A binder for this site has two chemical jobs: it must satisfy the backbone hydrogen-bonding groups along an exposed strand edge, and cover a neighboring helix that mixes hydrophobic and polar side chains. The target is a Lactobacillaceae protein with a putative thiamin/hydroxymethyl pyrimidine-binding YkoF domain, and the starting design is a 93-residue minibinder.

Target sequence: MSEISQISCQLSFYPLGAADYNQIVEQVLQLIRQQTAVTAETNDLATILRGPATDVFQLLEQITDYAQEQKWHFVCNATISNTCGCQLENN

Starting binder: DKDLRKILELLFKQAKGDFIAIEFIQSKNGKYGIGFAHRTKGGKKIFPLWAEWEKKKGKIKFDDEELEFEAKSKKEFLKEILKFLKKVIKKNQ

Here is the predicted structure of the unmutated complex.
Amino acid sequence: MSEISQISCQLSFYPLGAADYNQIVEQVLQLIRQQTAVTAETNDLATILRGPATDVFQLLEQITDYAQEQKWHFVCNATISNTCGCQLENN
Amino acid sequence: DKDLRKILELLFKQAKGDFIAIEFIQSKNGKYGIGFAHRTKGGKKIFPLWAEWEKKKGKIKFDDEELEFEAKSKKEFLKEILKFLKKVIKKNQ
């Protein structure tokens, strides 16, 4: 029995109403780069995180804790697709 | 503290959909929100959790249950969410 699922998570972090938007986003990206439990690939639209679910959720906690400590106005979205799509349509 | 991670792990374990969406919001006035939703293959969007904290008051909705409570910090807010989720999940087993 496995308690750790490997997942892919699309992460988007949006600072709102900030003149230093790009600097804020870069700070979040640096936080992501400082850890090795979760791989990350960033493009113009989002960062894709891959790793054990517990490690991905730990990283989400770290990001949102950091953003709150900075008192940023923000939205952070994390979307996870079920990588085991073995359930049949007649379910 | 790892209460948010524990909350997400519990919700992830309960999810039975093809698509999971998690949302964190902090407004300019300090209102903080957490959403967790999943979508079934039939396209029905289900929000098993919405929780918000503003001015030392918390509100949580989970699986047709809801609770309003006082929390003087975000840490207390998250702790109350975790406690409520464990209670509701146990009740539904």

All structures here are modelled, and the effect of each sequence change is inferred from computation rather than measured. Each round makes substitutions in the template, the best binder so far, and is compared with it.

At the start, the binder's first strand pairs with the target's, with I20, I22, F24 and Q26 bonding to the backbones of target I80, A78, C76 and F74. The binder's first helix lies against target F57, and K74 in its second helix forms a salt bridge with target D65.

## Round 1: A21F and S27D

The calculation favors this pair, which enters the template. A21 grazes target A78, and the larger F21 also reaches T79. Position 27 stays at the fringe of target H73. An aromatic ring may cover the strand better than a methyl group, but these faint contacts do little to explain the gain.

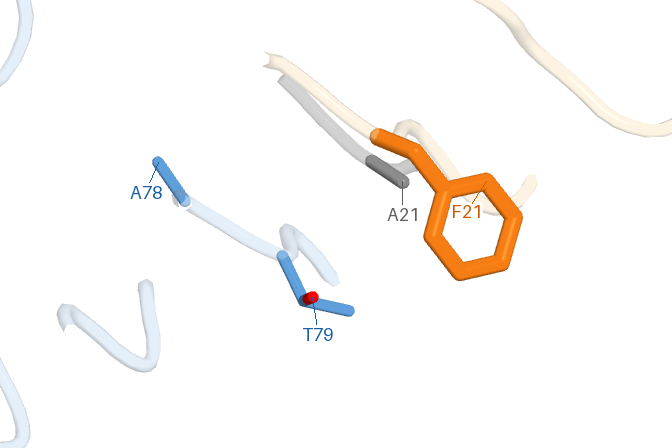
A21F beside target A78 and T79, with the old side chain in gray, the new one in orange and target residues in blue. Here and below, any dashes link polar atoms that lie close in one sampled model; the text counts only contacts that most of the models share.

## Round 2: K2E and F19Y

K2E with F19Y makes no appreciable difference, so the template stays. Position 2 only brushes target Q58 and E61 with either charge, which may be why the reversal is tolerated. Y19 rests on target S81 just as phenylalanine does.

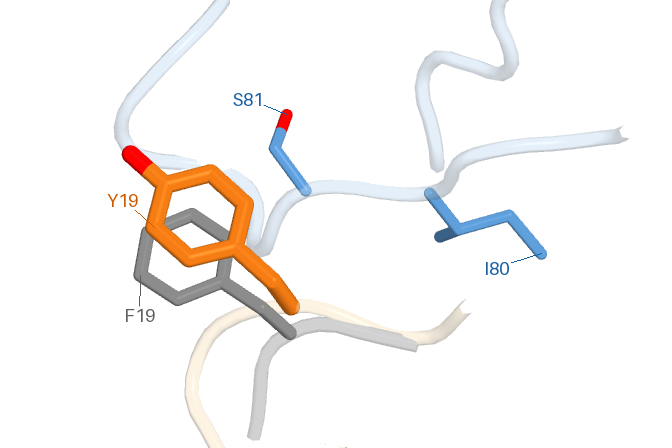
F19Y with target I80 and S81.

## Round 3: E9M and Q26S

The calculation is indifferent to E9M and Q26S, and neither is kept. M9 trades a hydrogen bond to target T54 for packing against A53. The short S26 loses target Q68 and the bond to W72's backbone, but still pairs with F74. That pairing uses main-chain atoms, which serine supplies as well as glutamine.

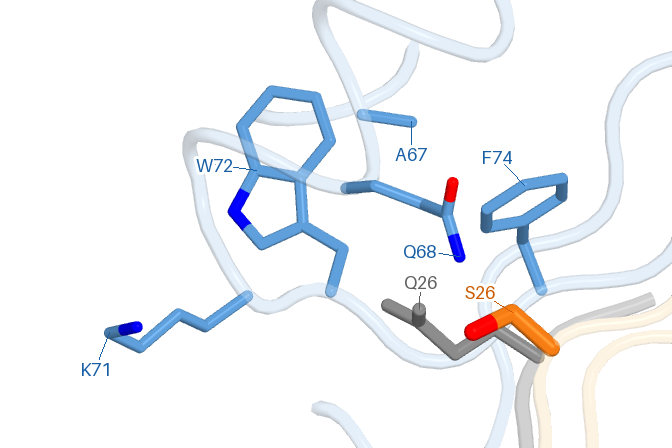
Q26S with target Q68, W72 and F74.

## Round 4: F12Y, I20S and K28E

Together these three are disfavored. Y12 gains a hydrogen bond to target N82 and keeps I7 and F57, but leaves S5 and A53. S20 retains the backbone bond to target I80 without isoleucine's packing, while E28 still lies against target H73. Lost hydrophobic contact is a plausible cost, though no single substitution can be blamed.

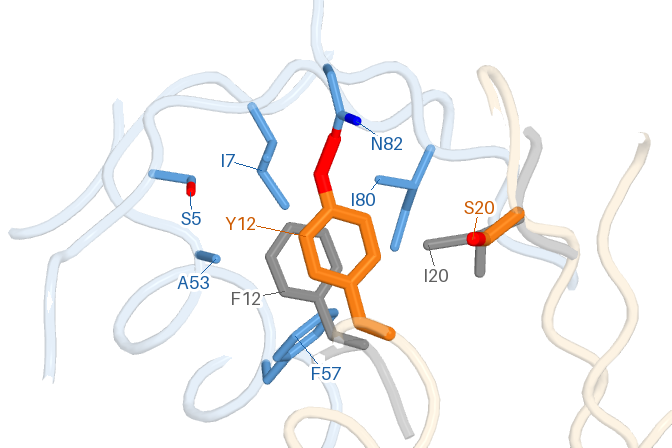
F12Y and I20S with target I7, F57, I80 and N82.

## Round 5: G17T and F19I

This pair comes out level with the template and is set aside. T17 gives up glycine's faint contact with target N82. I19 leaves target S81 and only skims T79 and I80, suggesting that the loop's aromatic ring contributes little.

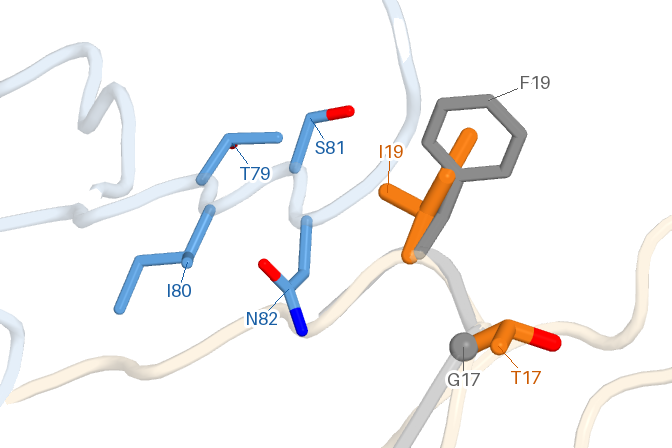
F19I and G17T with target T79, I80, S81 and N82.

## Round 6: I20V and W53T

The calculation disfavors I20V with W53T. Valine, one carbon shorter, keeps the backbone bond to target I80 but stops packing there, and binder F12 loses target S5. T53 drops tryptophan's marginal contact with target Q68. Removing so large a ring could also unsettle the binder's own fold.

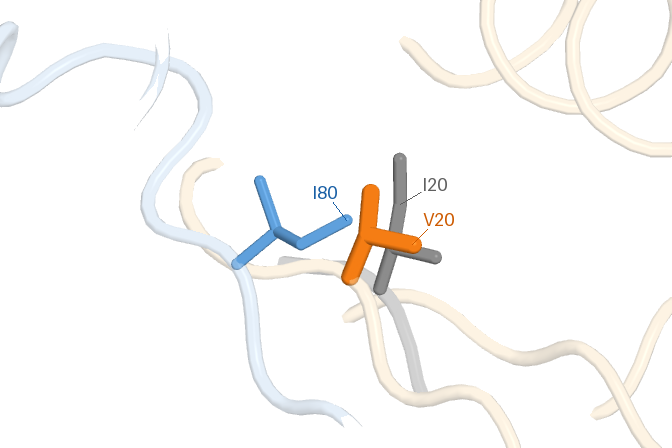
I20V with target I80.

## Round 7: K2I, E23Y and Y32H

These substitutions are disfavored as a set. I2 remains peripheral, Y23 packs on target V75 where glutamate hardly touches, and H32 keeps tyrosine's contact with target Q68. Elsewhere, the salt bridge from binder K74 to target D65 disappears, which may outweigh the added packing.

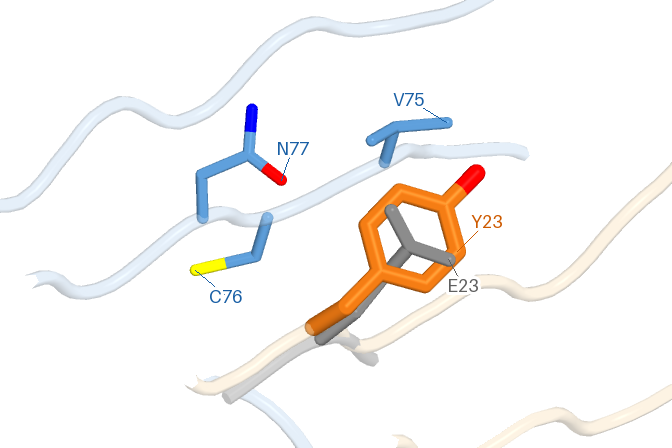
E23Y with target V75, C76 and N77.

## Round 8: R5I, K16L and Q26H

The calculation has no preference between this variant and the template, which is retained. I5 cannot make arginine's hydrogen bonds to target T54 and Q58, but still packs on F57 and Q58 and adds E61. L16 stays at the margin. H26, also a polar hydrogen-bonding residue, reproduces glutamine's contacts with target Q68, W72 and F74.

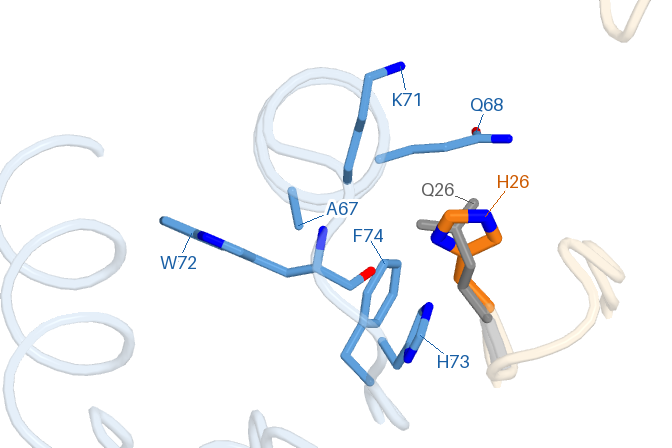
Q26H with target Q68, W72 and F74.

## Round 9: E23G and Q26V

E23G with Q26V is strongly disfavored. The model no longer places the binder with confidence, so new contacts cannot be read. In the template, E23 lightly touches target V75 to N77, and Q26 engages Q68, W72 and F74. Glycine may loosen the middle of the pairing strand, and valine has no polar side-chain group, but the two effects cannot be separated.

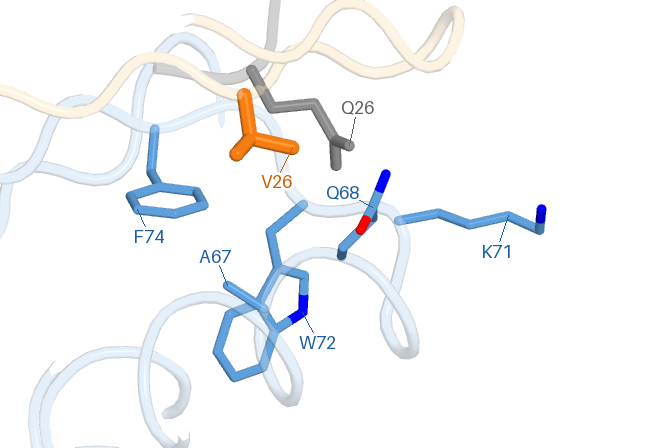
Q26V with target Q68, W72 and F74.

## Round 10: R5A, F12Y and Y32F

This combination is favored by the calculation and becomes the template. A5 loses arginine's side-chain hydrogen bonds but still packs on target F57 and Q58, and its backbone bonds to E61. Y12 bonds to target N82 while keeping I7, A53 and F57. F32 covers target Q68 without needing a hydroxyl.

Elsewhere, binder E23 settles onto target V75, Q26 exchanges its bond to target W72 for one to Q68, and binder K74 bonds to target T64. The gain may be spread across these contacts. F12Y also appears in the disfavored round 4, so it is no guarantee of improvement.

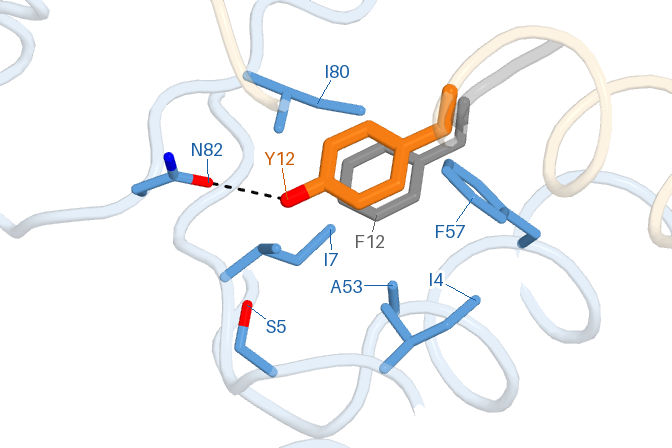
F12Y with target I7, A53, F57 and N82.

## Round 11: F21V and L78I

The calculation disfavors this pair. F21 packs on target T79 in the current template, whereas V21 only grazes it. Binder I78 loses leucine's faint contact with target E61. Binder E23 also loses target V75, and both F32's packing and Q26's bond to target Q68 vanish. With round 1, this hints that a large side chain suits position 21.

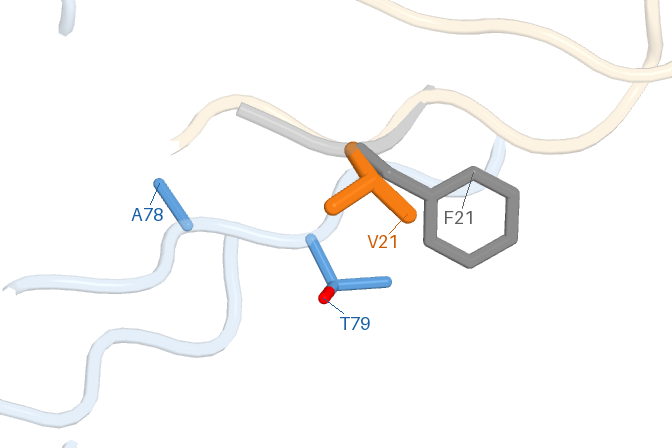
F21V with target A78 and T79.

## Round 12: G17A and F19L

G17A and F19L are neither favored nor disfavored, and are not carried forward. A17 loses glycine's backbone bond to target N82, but binder D18 forms one instead, perhaps compensating. L19 is as loosely engaged with the target as phenylalanine.

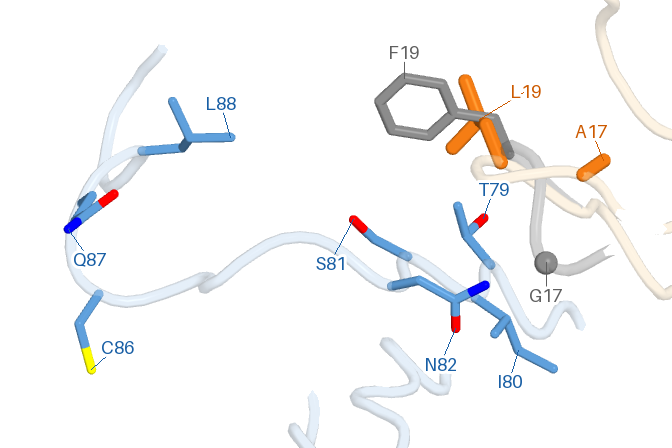
F19L and G17A with target T79, I80, S81 and N82.

## Round 13: D18N and I20A

The result is essentially a tie, leaving the template unchanged. Position 18 stays marginal without its charge. A20 keeps the backbone bond to target I80 and packs against it, joined by binder Y12 and I22, although Y12 loses its bond to target N82. Neighbors seem able to cover for a smaller side chain here.

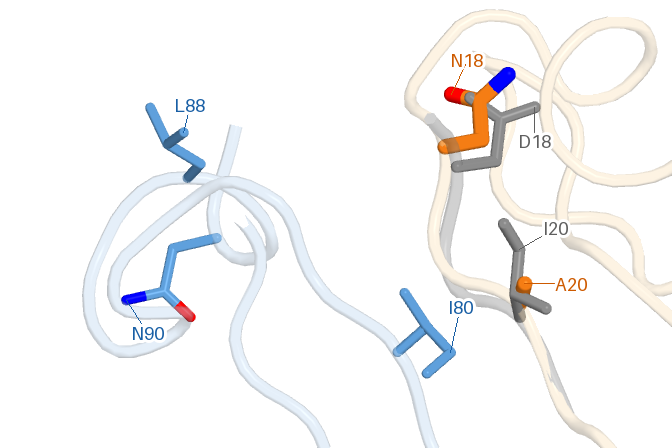
I20A and D18N with target I80.

## Round 14: L8S, E23N and F24W

The calculation strongly disfavors these three. S8 keeps target F57 but loses L60, and N23 comes away from target V75. W24 retains phenylalanine's contacts and adds target A78, while binder F32 loses target Q68. A polar serine probably suits the hydrophobic patch poorly, and tryptophan may crowd the space between the target's helix and strand.

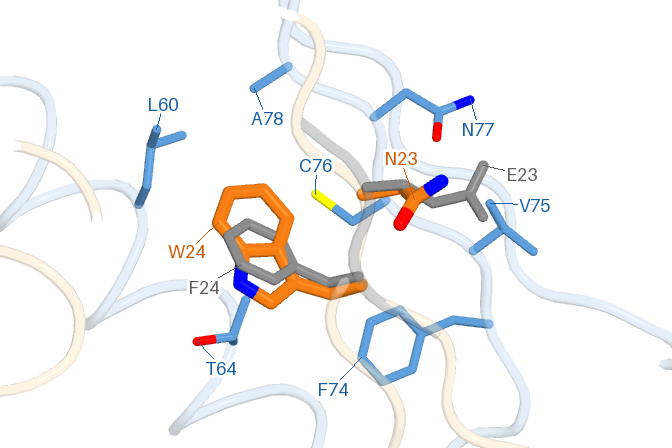
F24W and E23N with target L60, T64, V75, C76 and A78.

## Round 15: A5R, F19K and I20V

This set is neutral in the calculation and is not adopted. R5 makes the same contacts as alanine, K19 lays its long side chain on target T79, and V20 both bonds to and packs on target I80. Valine is tolerated here, which casts suspicion on W53T in round 6, although the templates differ.

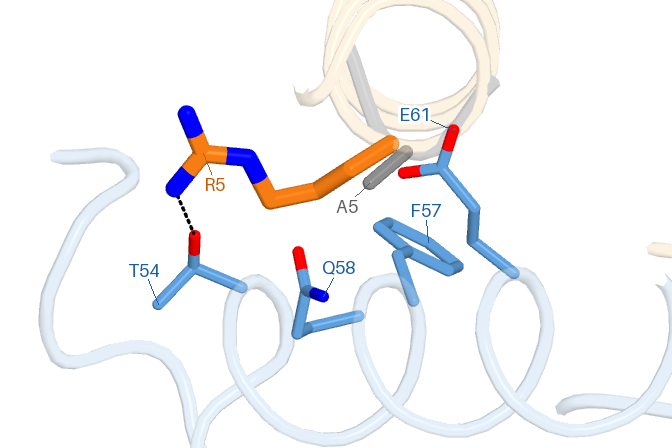
A5R with target F57, Q58 and E61.

## Round 16: L8M, Q26R and F32L

These substitutions are disfavored by the calculation. M8 keeps target F57 and L60, and L32 keeps target Q68. The longer R26 reaches the backbones of target K71 and W72 but loses the hydrogen bond to Q68, and binder K74 loses its bond to target T64. The new bonds may not repay the weakened network on the target's helix.

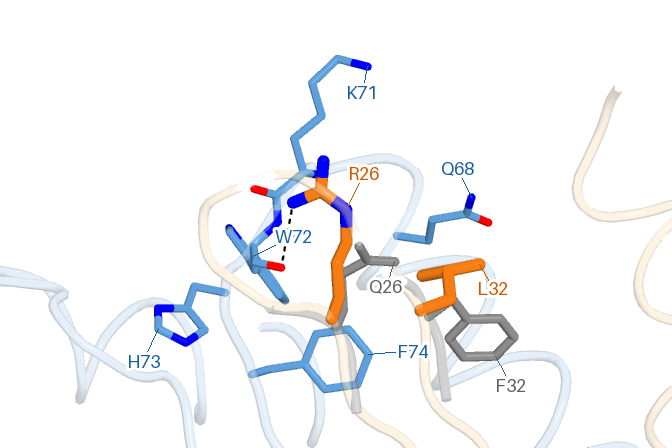
Q26R and F32L with target Q68, K71, W72 and F74.

## What the predictions favor

The best design is the round 10 template, carrying R5A, F12Y, A21F, S27D and Y32F. It is favored over the starting binder, and its predicted interface is confident.

Final binder: DKDLAKILELLYKQAKGDFIFIEFIQDKNGKFGIGFAHRTKGGKKIFPLWAEWEKKKGKIKFDDEELEFEAKSKKEFLKEILKFLKKVIKKNQ

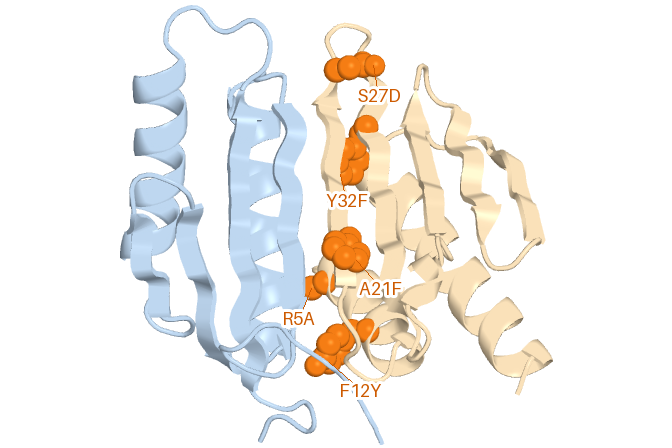
The final complex, with the target in pale blue, the binder in pale orange and side chains that differ from the start as orange spheres.

The predictions favor an intact strand pairing through binder positions 20, 22, 24 and 26, with phenylalanine at 21 over target T79 and at 24 against target L60, T64 and C76. On the binder's first helix, they favor leucine at 8 and an aromatic ring at 12, covering target F57 and its hydrophobic neighbors. Around target T64, D65 and Q68, the preferred arrangement has polar Q26, aromatic F32 and a positive K74 on the binder. Positions 5 and 17 to 19 tolerate varied side chains.

The combinations to avoid most are E23G with Q26V, and L8S with E23N and F24W. Every variant replacing E23 is disfavored, as are those shrinking F21 or W53 and those breaking binder K74's polar contacts. Since substitutions always come in groups, these preferences for individual positions remain inferences.